Biochemist: The target is a VOC domain-containing protein from Actinomycetes: MSRFYHVCFVVPDLEAAMRDLSTAAAVEWREPMAASIGEWDYRIVFTAGGEPFIELIEAPPGGPWGDTDEPRFHHLGWWTSDIDAGTDRLAKAGFPQAFSGCPYGRPFAYHHIDSIGGHVELVGHGRQPSFIDAWNPGGDRMPAINEEAHPWNPSH

The starting binder is a nanobody, numbered sequentially along its chain: QVQLVESGGGSVQAGGSLRLSCAASGSTDSLELYGWFRQAPGKEREGVAALDPYDGTTYYADSVKGRFTVSLDNAKNTVYLQMNSLKPEDTALYYCAAALLGTNKPFKEKFYQYWGQGTQVTVSA

Here is the predicted structure of the unmutated complex.
Amino acid sequence: MSRFYHVCFVVPDLEAAMRDLSTAAAVEWREPMAASIGEWDYRIVFTAGGEPFIELIEAPPGGPWGDTDEPRFHHLGWWTSDIDAGTDRLAKAGFPQAFSGCPYGRPFAYHHIDSIGGHVELVGHGRQPSFIDAWNPGGDRMPAINEEAHPWNPSH
Amino acid sequence: QVQLVESGGGSVQAGGSLRLSCAASGSTDSLELYGWFRQAPGKEREGVAALDPYDGTTYYADSVKGRFTVSLDNAKNTVYLQMNSLKPEDTALYYCAAALLGTNKPFKEKFYQYWGQGTQVTVSA
Repeated sequence: MSRFYHVCFVVPDLEAAMRDLSTAAAVEWREPMAASIGEWDYRIVFTAGGEPFIELIEAPPGGPWGDTDEPRFHHLGWWTSDIDAGTDRLAKAGFPQAFSGCPYGRPFAYHHIDSIGGHVELVGHGRQPSFIDAWNPGGDRMPAINEEAHPWNPSH
Repeated sequence: QVQLVESGGGSVQAGGSLRLSCAASGSTDSLELYGWFRQAPGKEREGVAALDPYDGTTYYADSVKGRFTVSLDNAKNTVYLQMNSLKPEDTALYYCAAALLGTNKPFKEKFYQYWGQGTQVTVSA
């Protein structure tokens, strides 16, 4: 089955978090990138060296990542073959959608998972070329959840 | 790992037209936004027009709305800026830019990772 490709933390100070992880575990970083979604500007960075990635997001509070004043775990991310089917599956399984990029032309969504204190992110696999070019140049394609055949979608 | 090359600049009288081209090469399938910016002498660079290559959505600065049209030829990976009813105030160095992540704030330079060298447009009174 598919595996998660990244873990994300929201952090109030991107460079401080980058330095600390480099000191603690020799983590290597790509260059941070400014980005936006809707009215929210943010900064984002991923680890170098391939999957699984650590993602850090620095953003103002009140946006897609909720409270960002304190560092915290935010999500584990998976590629999906079909963002609409995937978000429907998660909602029907009892995992409410916290945010969707889809109204903004960005095929991703966060679904809250109470038991881990964070979210599952689904990202439409059609965005892999952009991700690889930006964050893992020359890297391999990554597997995606096949929503038509997902083993967690039991018929009862 | 994208290169952008502008062309089509030149001199024209007020009321005239020019068409700028921006040829994109490299990993162009990964681009989520194309933008046109301009910088007049002594002024800060400003966004003029933008296009989302996925769905064709276009954006225009108020100062050019109705006069400029941005378009994309996917087969040639070339973005165009058709400039009609040109005014002396349109005189500037025009830059093509491209972004890896789409945004609804297409006139903020910080969202663009790739930039061309610029092409000069001069509009005489």

Structural biologist: Every structure here, and every gain, loss or tie, is a computational estimate rather than a measurement.

Biochemist: In the binder's CDR3 loop, L101 rests against target M33. Would the nanobody bind better or worse after L101→M?

Structural biologist: Better, by prediction, so this mutant becomes the parent, the design that later substitutions build on. Methionine keeps target M33 and also reaches A35, perhaps because its unbranched chain is more flexible. Binder G102 loses a backbone hydrogen bond to target R106.

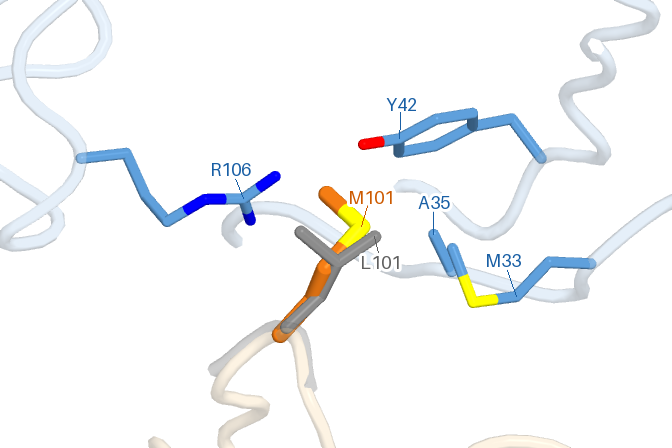
L101→M, with the old side chain in gray, the new one in orange, and target M33, A35, Y42 and R106 in blue. In every panel, a dashed line is a polar contact in that particular model; the text goes by what most predictions agree on, which may be fewer bonds.

Biochemist: Next door, G102 only grazes target S36 and R106. Does G102→F make this a better binder?

Structural biologist: Yes, a far better one in the model, and it is the new parent. The ring lies against target Y104, G105 and R106, probably covering surface that glycine leaves bare. Binder E32 also gains a hydrogen bond to target S130, while binder S30 loses one.

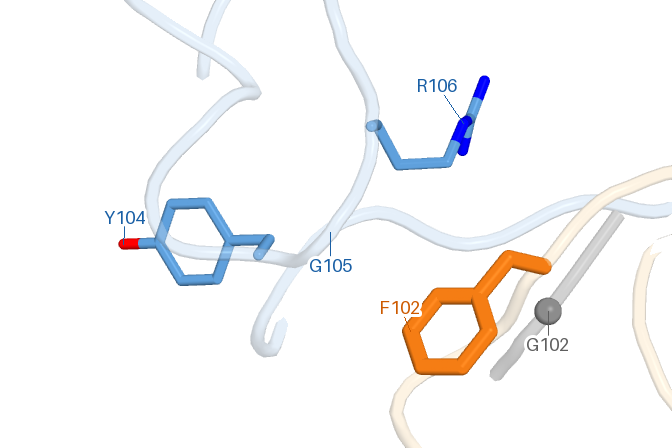
G102→F beside target Y104, G105 and R106.

Biochemist: Binder M101 touches target M33 and A35, while N104 bonds to the backbone of target G38 and leans on target Y104. Can M101→L/N104→Q be regarded as beneficial?

Structural biologist: Yes, it is predicted to help, and both are carried forward. Leucine contacts target M33 and R106, and glutamine hydrogen-bonds to the backbones of both target G38 and Y104. Its extra methylene may let it span the two loops, although this mutant does not isolate that effect.

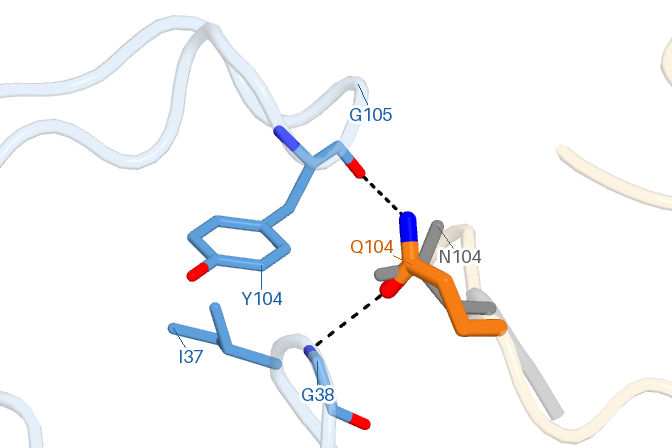
N104→Q among target I37, G38, Y104 and G105.

Biochemist: D29 in CDR1 sits against target P129, and L101 against target M33 and R106. Would binding be better or worse after D29→T/L101→F?

Structural biologist: Far worse, as computed, so the parent stays. Threonine finds no stable partner, and phenylalanine touches target M33 and A134 but leaves R106. The ring may fit poorly there, but either substitution could be responsible.

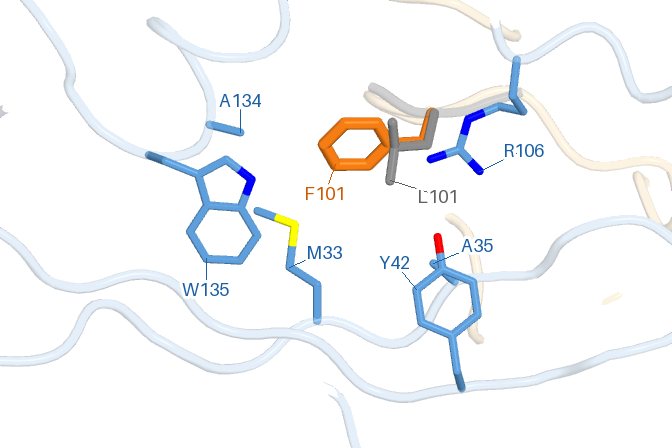
L101→F with target M33, R106, A134 and their neighbors.

Biochemist: F111 in CDR3 lies along the target strand at A34, A35 and S36. Does F111→L improve the binder?

Structural biologist: No, it is predicted to be about the same, and the parent keeps phenylalanine. Leucine covers the same residues, suggesting that this patch needs hydrophobic bulk more than aromaticity. The salt bridge to target D41 passes from binder K110 to K108.

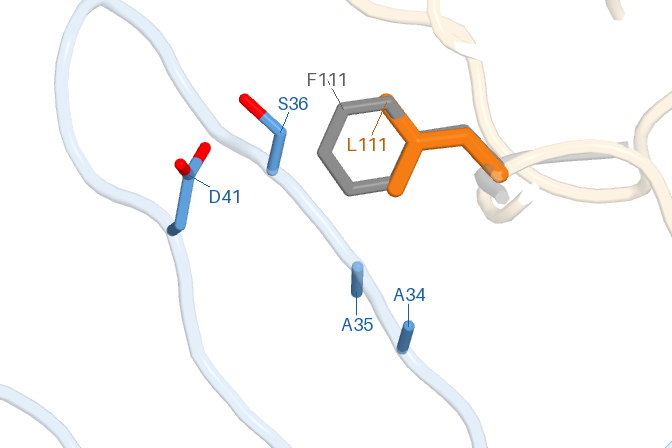
F111→L alongside target A34, A35, S36 and D41.

Biochemist: S30 in CDR1 meets a target helix at P129, S130 and D133. Is S30→T beneficial for engaging the target?

Structural biologist: No, the model finds it detrimental, and it is dropped. Threonine makes a backbone hydrogen bond to target S130 but leaves D133. Binder E32 loses its bond to S130, and binder L100 its contact with D133, so the added methyl may disturb a close fit.

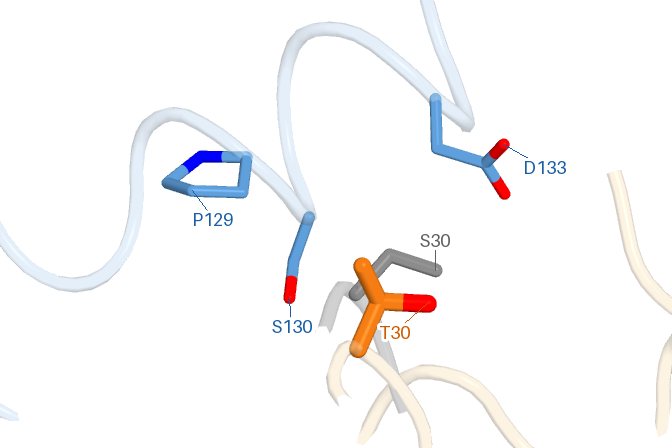
S30→T next to target P129, S130 and D133.

Biochemist: Binder L101 contacts target M33 and R106, and F111 covers target A34 to S36. Would L101→M/F111→V bind better or worse?

Structural biologist: Far worse, by prediction, and neither is kept. The model cannot place this mutant reliably, so there are no contacts to interpret. Valine may be too short to cover the strand, and methionine helps in an earlier parent, but the blame cannot be assigned.

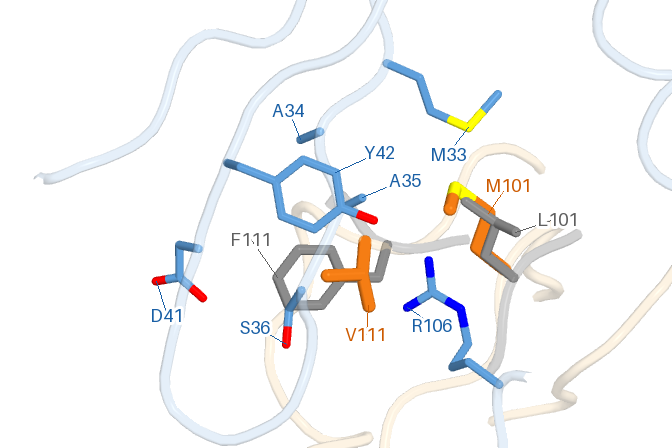
L101→M/F111→V with target M33, A34, A35, S36 and R106.

Biochemist: Back to binder D29, which rests on target P129. Does D29→V make a better binder?

Structural biologist: No, a worse one is expected, so aspartate stays. Valine still touches the proline, but binder Q104 loses its bonds to the target backbone at G38 and Y104. The local contacts don't explain that distant change.

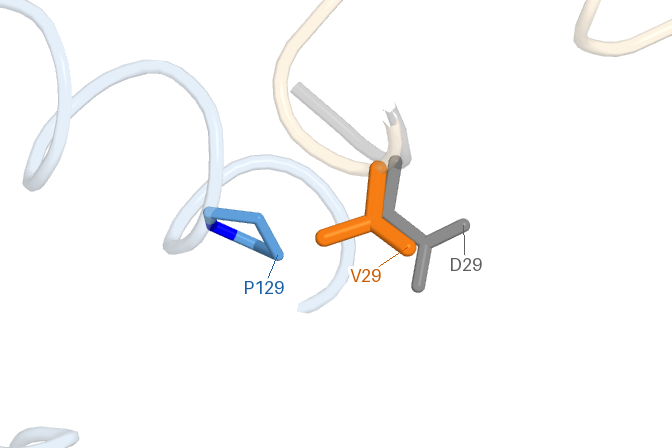
D29→V beside target P129.

Biochemist: In the parent, Q104 hydrogen-bonds to the backbones of target G38 and Y104. Can Q104→E be considered beneficial?

Structural biologist: No, it is computed to be severely detrimental and is discarded. Glutamate merely brushes target S36, G38 and Y104, and some CDR1 contacts disappear too. Though shaped like glutamine, it cannot donate hydrogen bonds to backbone carbonyls, and nearby target E39 and D41 may repel its charge.

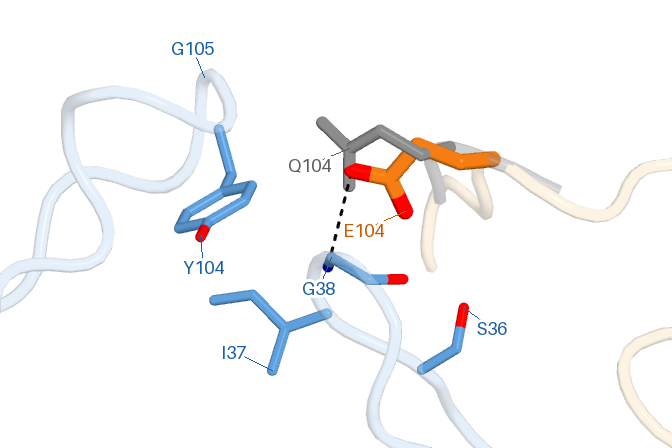
Q104→E among target S36, I37, G38, Y104 and G105.

Biochemist: Take that same glutamine, together with binder L101 on target M33 and R106. Would binding be better or worse after L101→W/Q104→S?

Structural biologist: Much worse in the prediction, and the parent stands. Tryptophan contacts target F131 and W135 instead, while serine bonds to target S36 and G38 but misses Y104. Binder Q1 and S27 lose their bonds to target D133. A bulky ring displacing the binder and a serine with too little reach are both plausible causes.

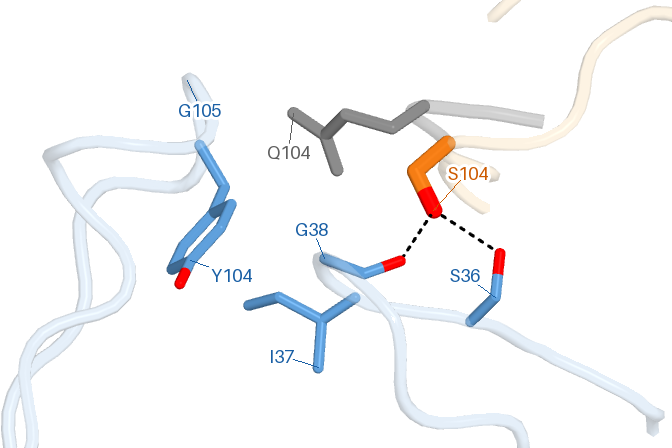
Q104→S with target S36, G38, Y104 and adjacent residues.

Biochemist: L100 in CDR3 lies against target D133 and A134, and F111 against target A34 to S36. Does L100→K/F111→W give a better binder?

Structural biologist: No, a far worse one by computation, so it is set aside. No dependable binding arrangement emerges. Burying lysine's charge or accommodating the larger ring could be costly, but there are no contacts to confirm either idea.

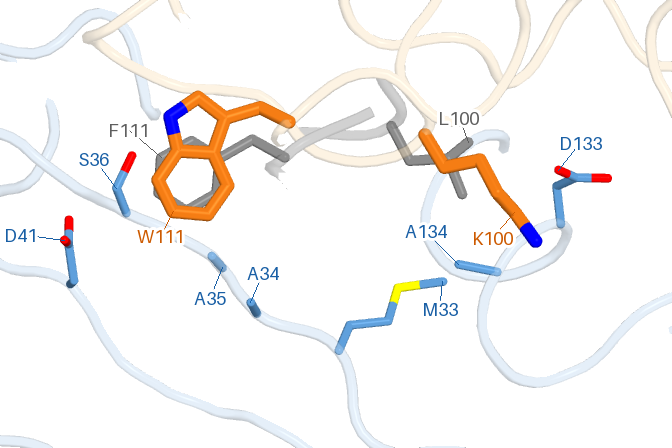
L100→K/F111→W with target A34, A35, S36, D133 and A134.

Biochemist: K105 in CDR3 bonds to the backbone of target E39 and forms a salt bridge with D41. Changing it along with L100, on target D133 and A134, gives L100→Q/K105→R. Is that beneficial?

Structural biologist: No, it is predicted to be strongly detrimental, and the parent is unchanged. Glutamine touches target M33 and A134. Arginine keeps the salt bridge but bonds to the backbone of target G38, which binder Q104 releases. That competition, or the added polarity at binder position 100, may explain the drop.

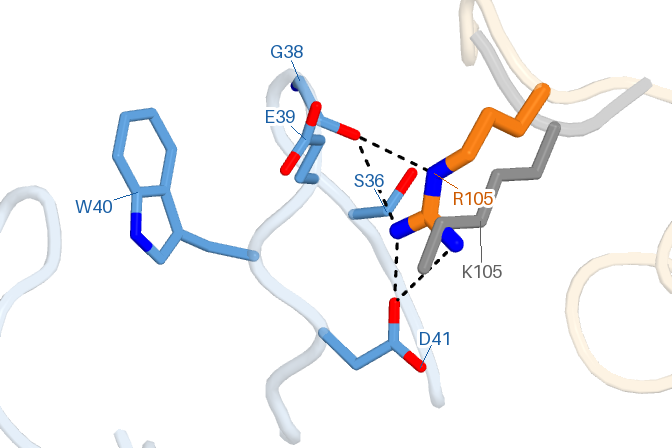
K105→R near target G38, E39, W40 and D41.

Biochemist: K110 in CDR3 touches target A34 and also pairs with D41. Would the nanobody bind better or worse after K110→G?

Structural biologist: Worse, according to the model, so lysine is retained. Glycine hardly reaches target A34 and cannot form the salt bridge. Those losses probably account for the result, perhaps with added looseness in the loop.

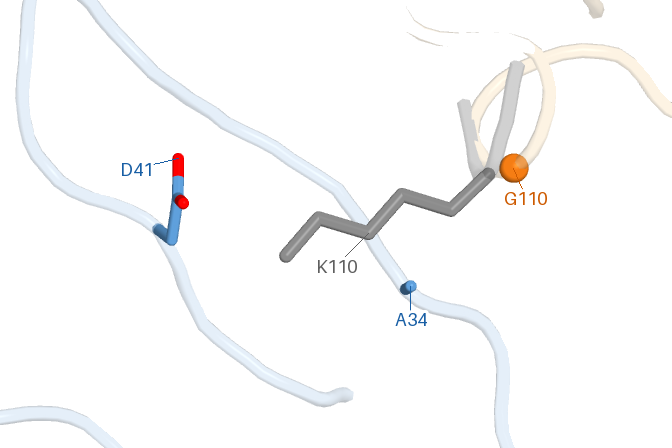
K110→G beside target A34 and D41.

Biochemist: In CDR1, S30 contacts target P129, S130 and D133, while E32 forms a salt bridge with target R127 and a hydrogen bond with S130. Does S30→A/E32→S improve the binder?

Structural biologist: Yes, it is predicted to, and this becomes the parent. Alanine rests on target P129 and D133, serine hydrogen-bonds to target R127, and the backbone of binder L100 gains a bond to target S130. The smaller side chains may let the helix settle closer, offsetting the lost salt bridge.

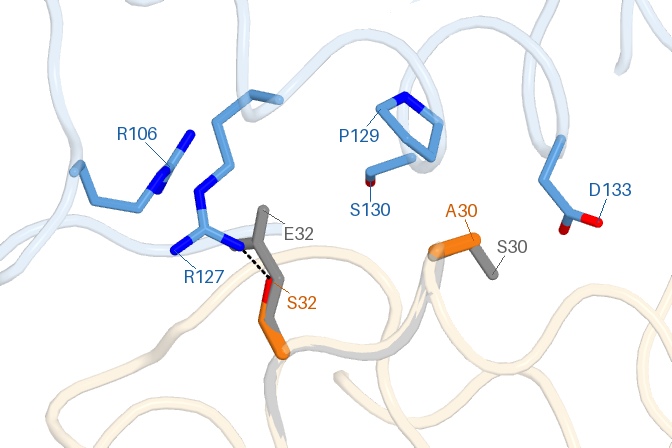
S30→A/E32→S with target R127, P129, S130 and D133.

Biochemist: Binder S32 now bonds to target R127, and D52 in CDR2 has no consistent target partner. Can S32→E/D52→N be regarded as beneficial?

Structural biologist: No, it looks inconsequential in the model and is not adopted. Glutamate recovers the salt bridge to target R127 and the bond to S130, while asparagine remains unengaged. Binder position 32 seems to accept either residue, so a salt bridge need not beat a neutral hydrogen bond.

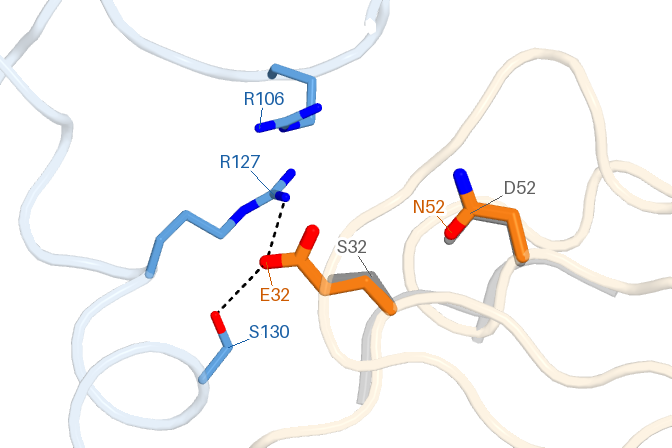
S32→E/D52→N with target R106, R127 and S130.

Biochemist: Binder L100 contacts target S130, D133 and A134, and Q104 links the backbones of target G38 and Y104. Would L100→T/Q104→T bind better or worse?

Structural biologist: Far worse, as predicted, so both are dropped. The mutant's placement is too uncertain for contacts to explain why. Threonine is shorter than either residue and branches near the backbone, so it may fall short at either site.

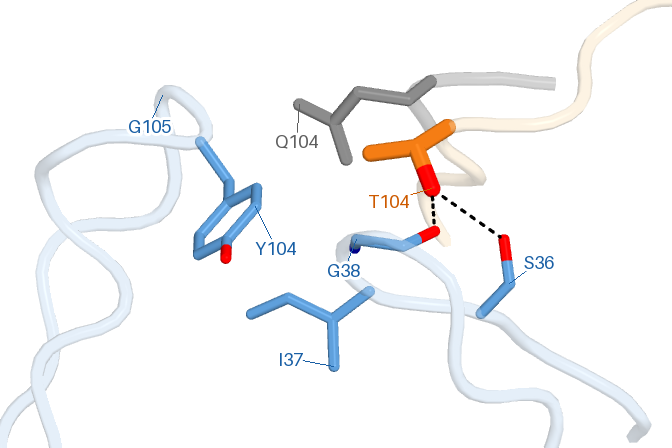
Q104→T among target S36, I37, G38, Y104 and G105.

Biochemist: Binder A30 sits against target P129 and D133. Does A30→G make a better binder?

Structural biologist: No, the prediction is a worse one, and alanine stays. Glycine gives up that packing for a backbone bond to target R127. Binder D29 leaves target P129, and the backbone of binder L100 switches from target S130 to R127. Since threonine also fares poorly here, a small side chain probably seats the helix best.

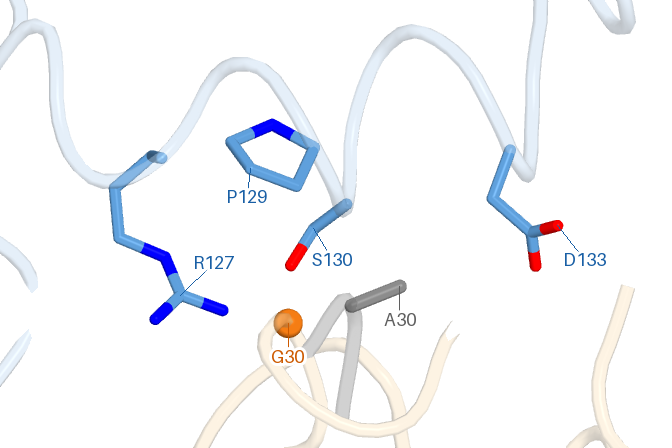
A30→G next to target R127, P129, S130 and D133.

Biochemist: Which design comes out best overall?

Structural biologist: The one carrying S30→A/E32→S/G102→F/N104→Q, with position 101 back at leucine. It is predicted to be far better than the start, and its interface is modelled with confidence. Its sequence is: QVQLVESGGGSVQAGGSLRLSCAASGSTDALSLYGWFRQAPGKEREGVAALDPYDGTTYYADSVKGRFTVSLDNAKNTVYLQMNSLKPEDTALYYCAAALLFTQKPFKEKFYQYWGQGTQVTVSA

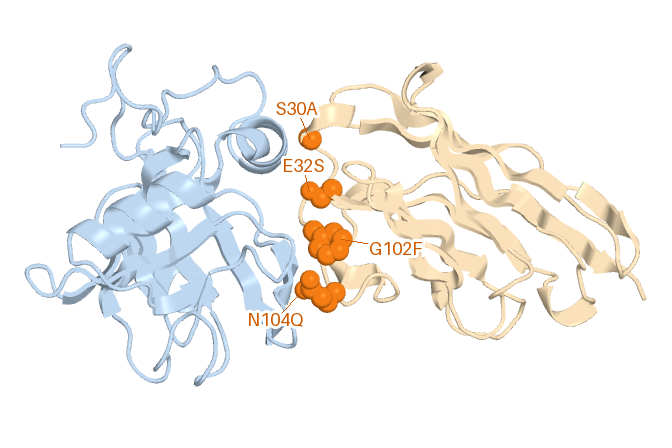
The final complex, with the target in pale blue, the binder in pale orange, and side chains that differ from the start as orange spheres.

Biochemist: So what does this target want from a binder?

Structural biologist: The predictions favor a CDR3 with well-sized hydrophobic side chains: L100 on target D133 and A134, leucine or methionine at 101 on target M33, and phenylalanine or leucine at 111 along target A34 to S36. Phenylalanine at 102 gives the clearest single gain, although its contacts are not steady in the final model.

They also favor polar residues with reach: binder Q104 to bond with the target backbone at G38 and Y104, and K105 and K110 to pair with target D41. In CDR1, facing the target helix, they prefer aspartate at 29, a small residue such as alanine at 30, and serine or glutamate at 32 to meet target R127.

On the binder, they disfavor glutamate at 104, glycine at 110, valine at 29, and glycine or threonine at 30. Polar residues at 100, aromatics at 101, short side chains at 104, and valine or tryptophan at 111 also look risky, though that evidence comes only from paired substitutions.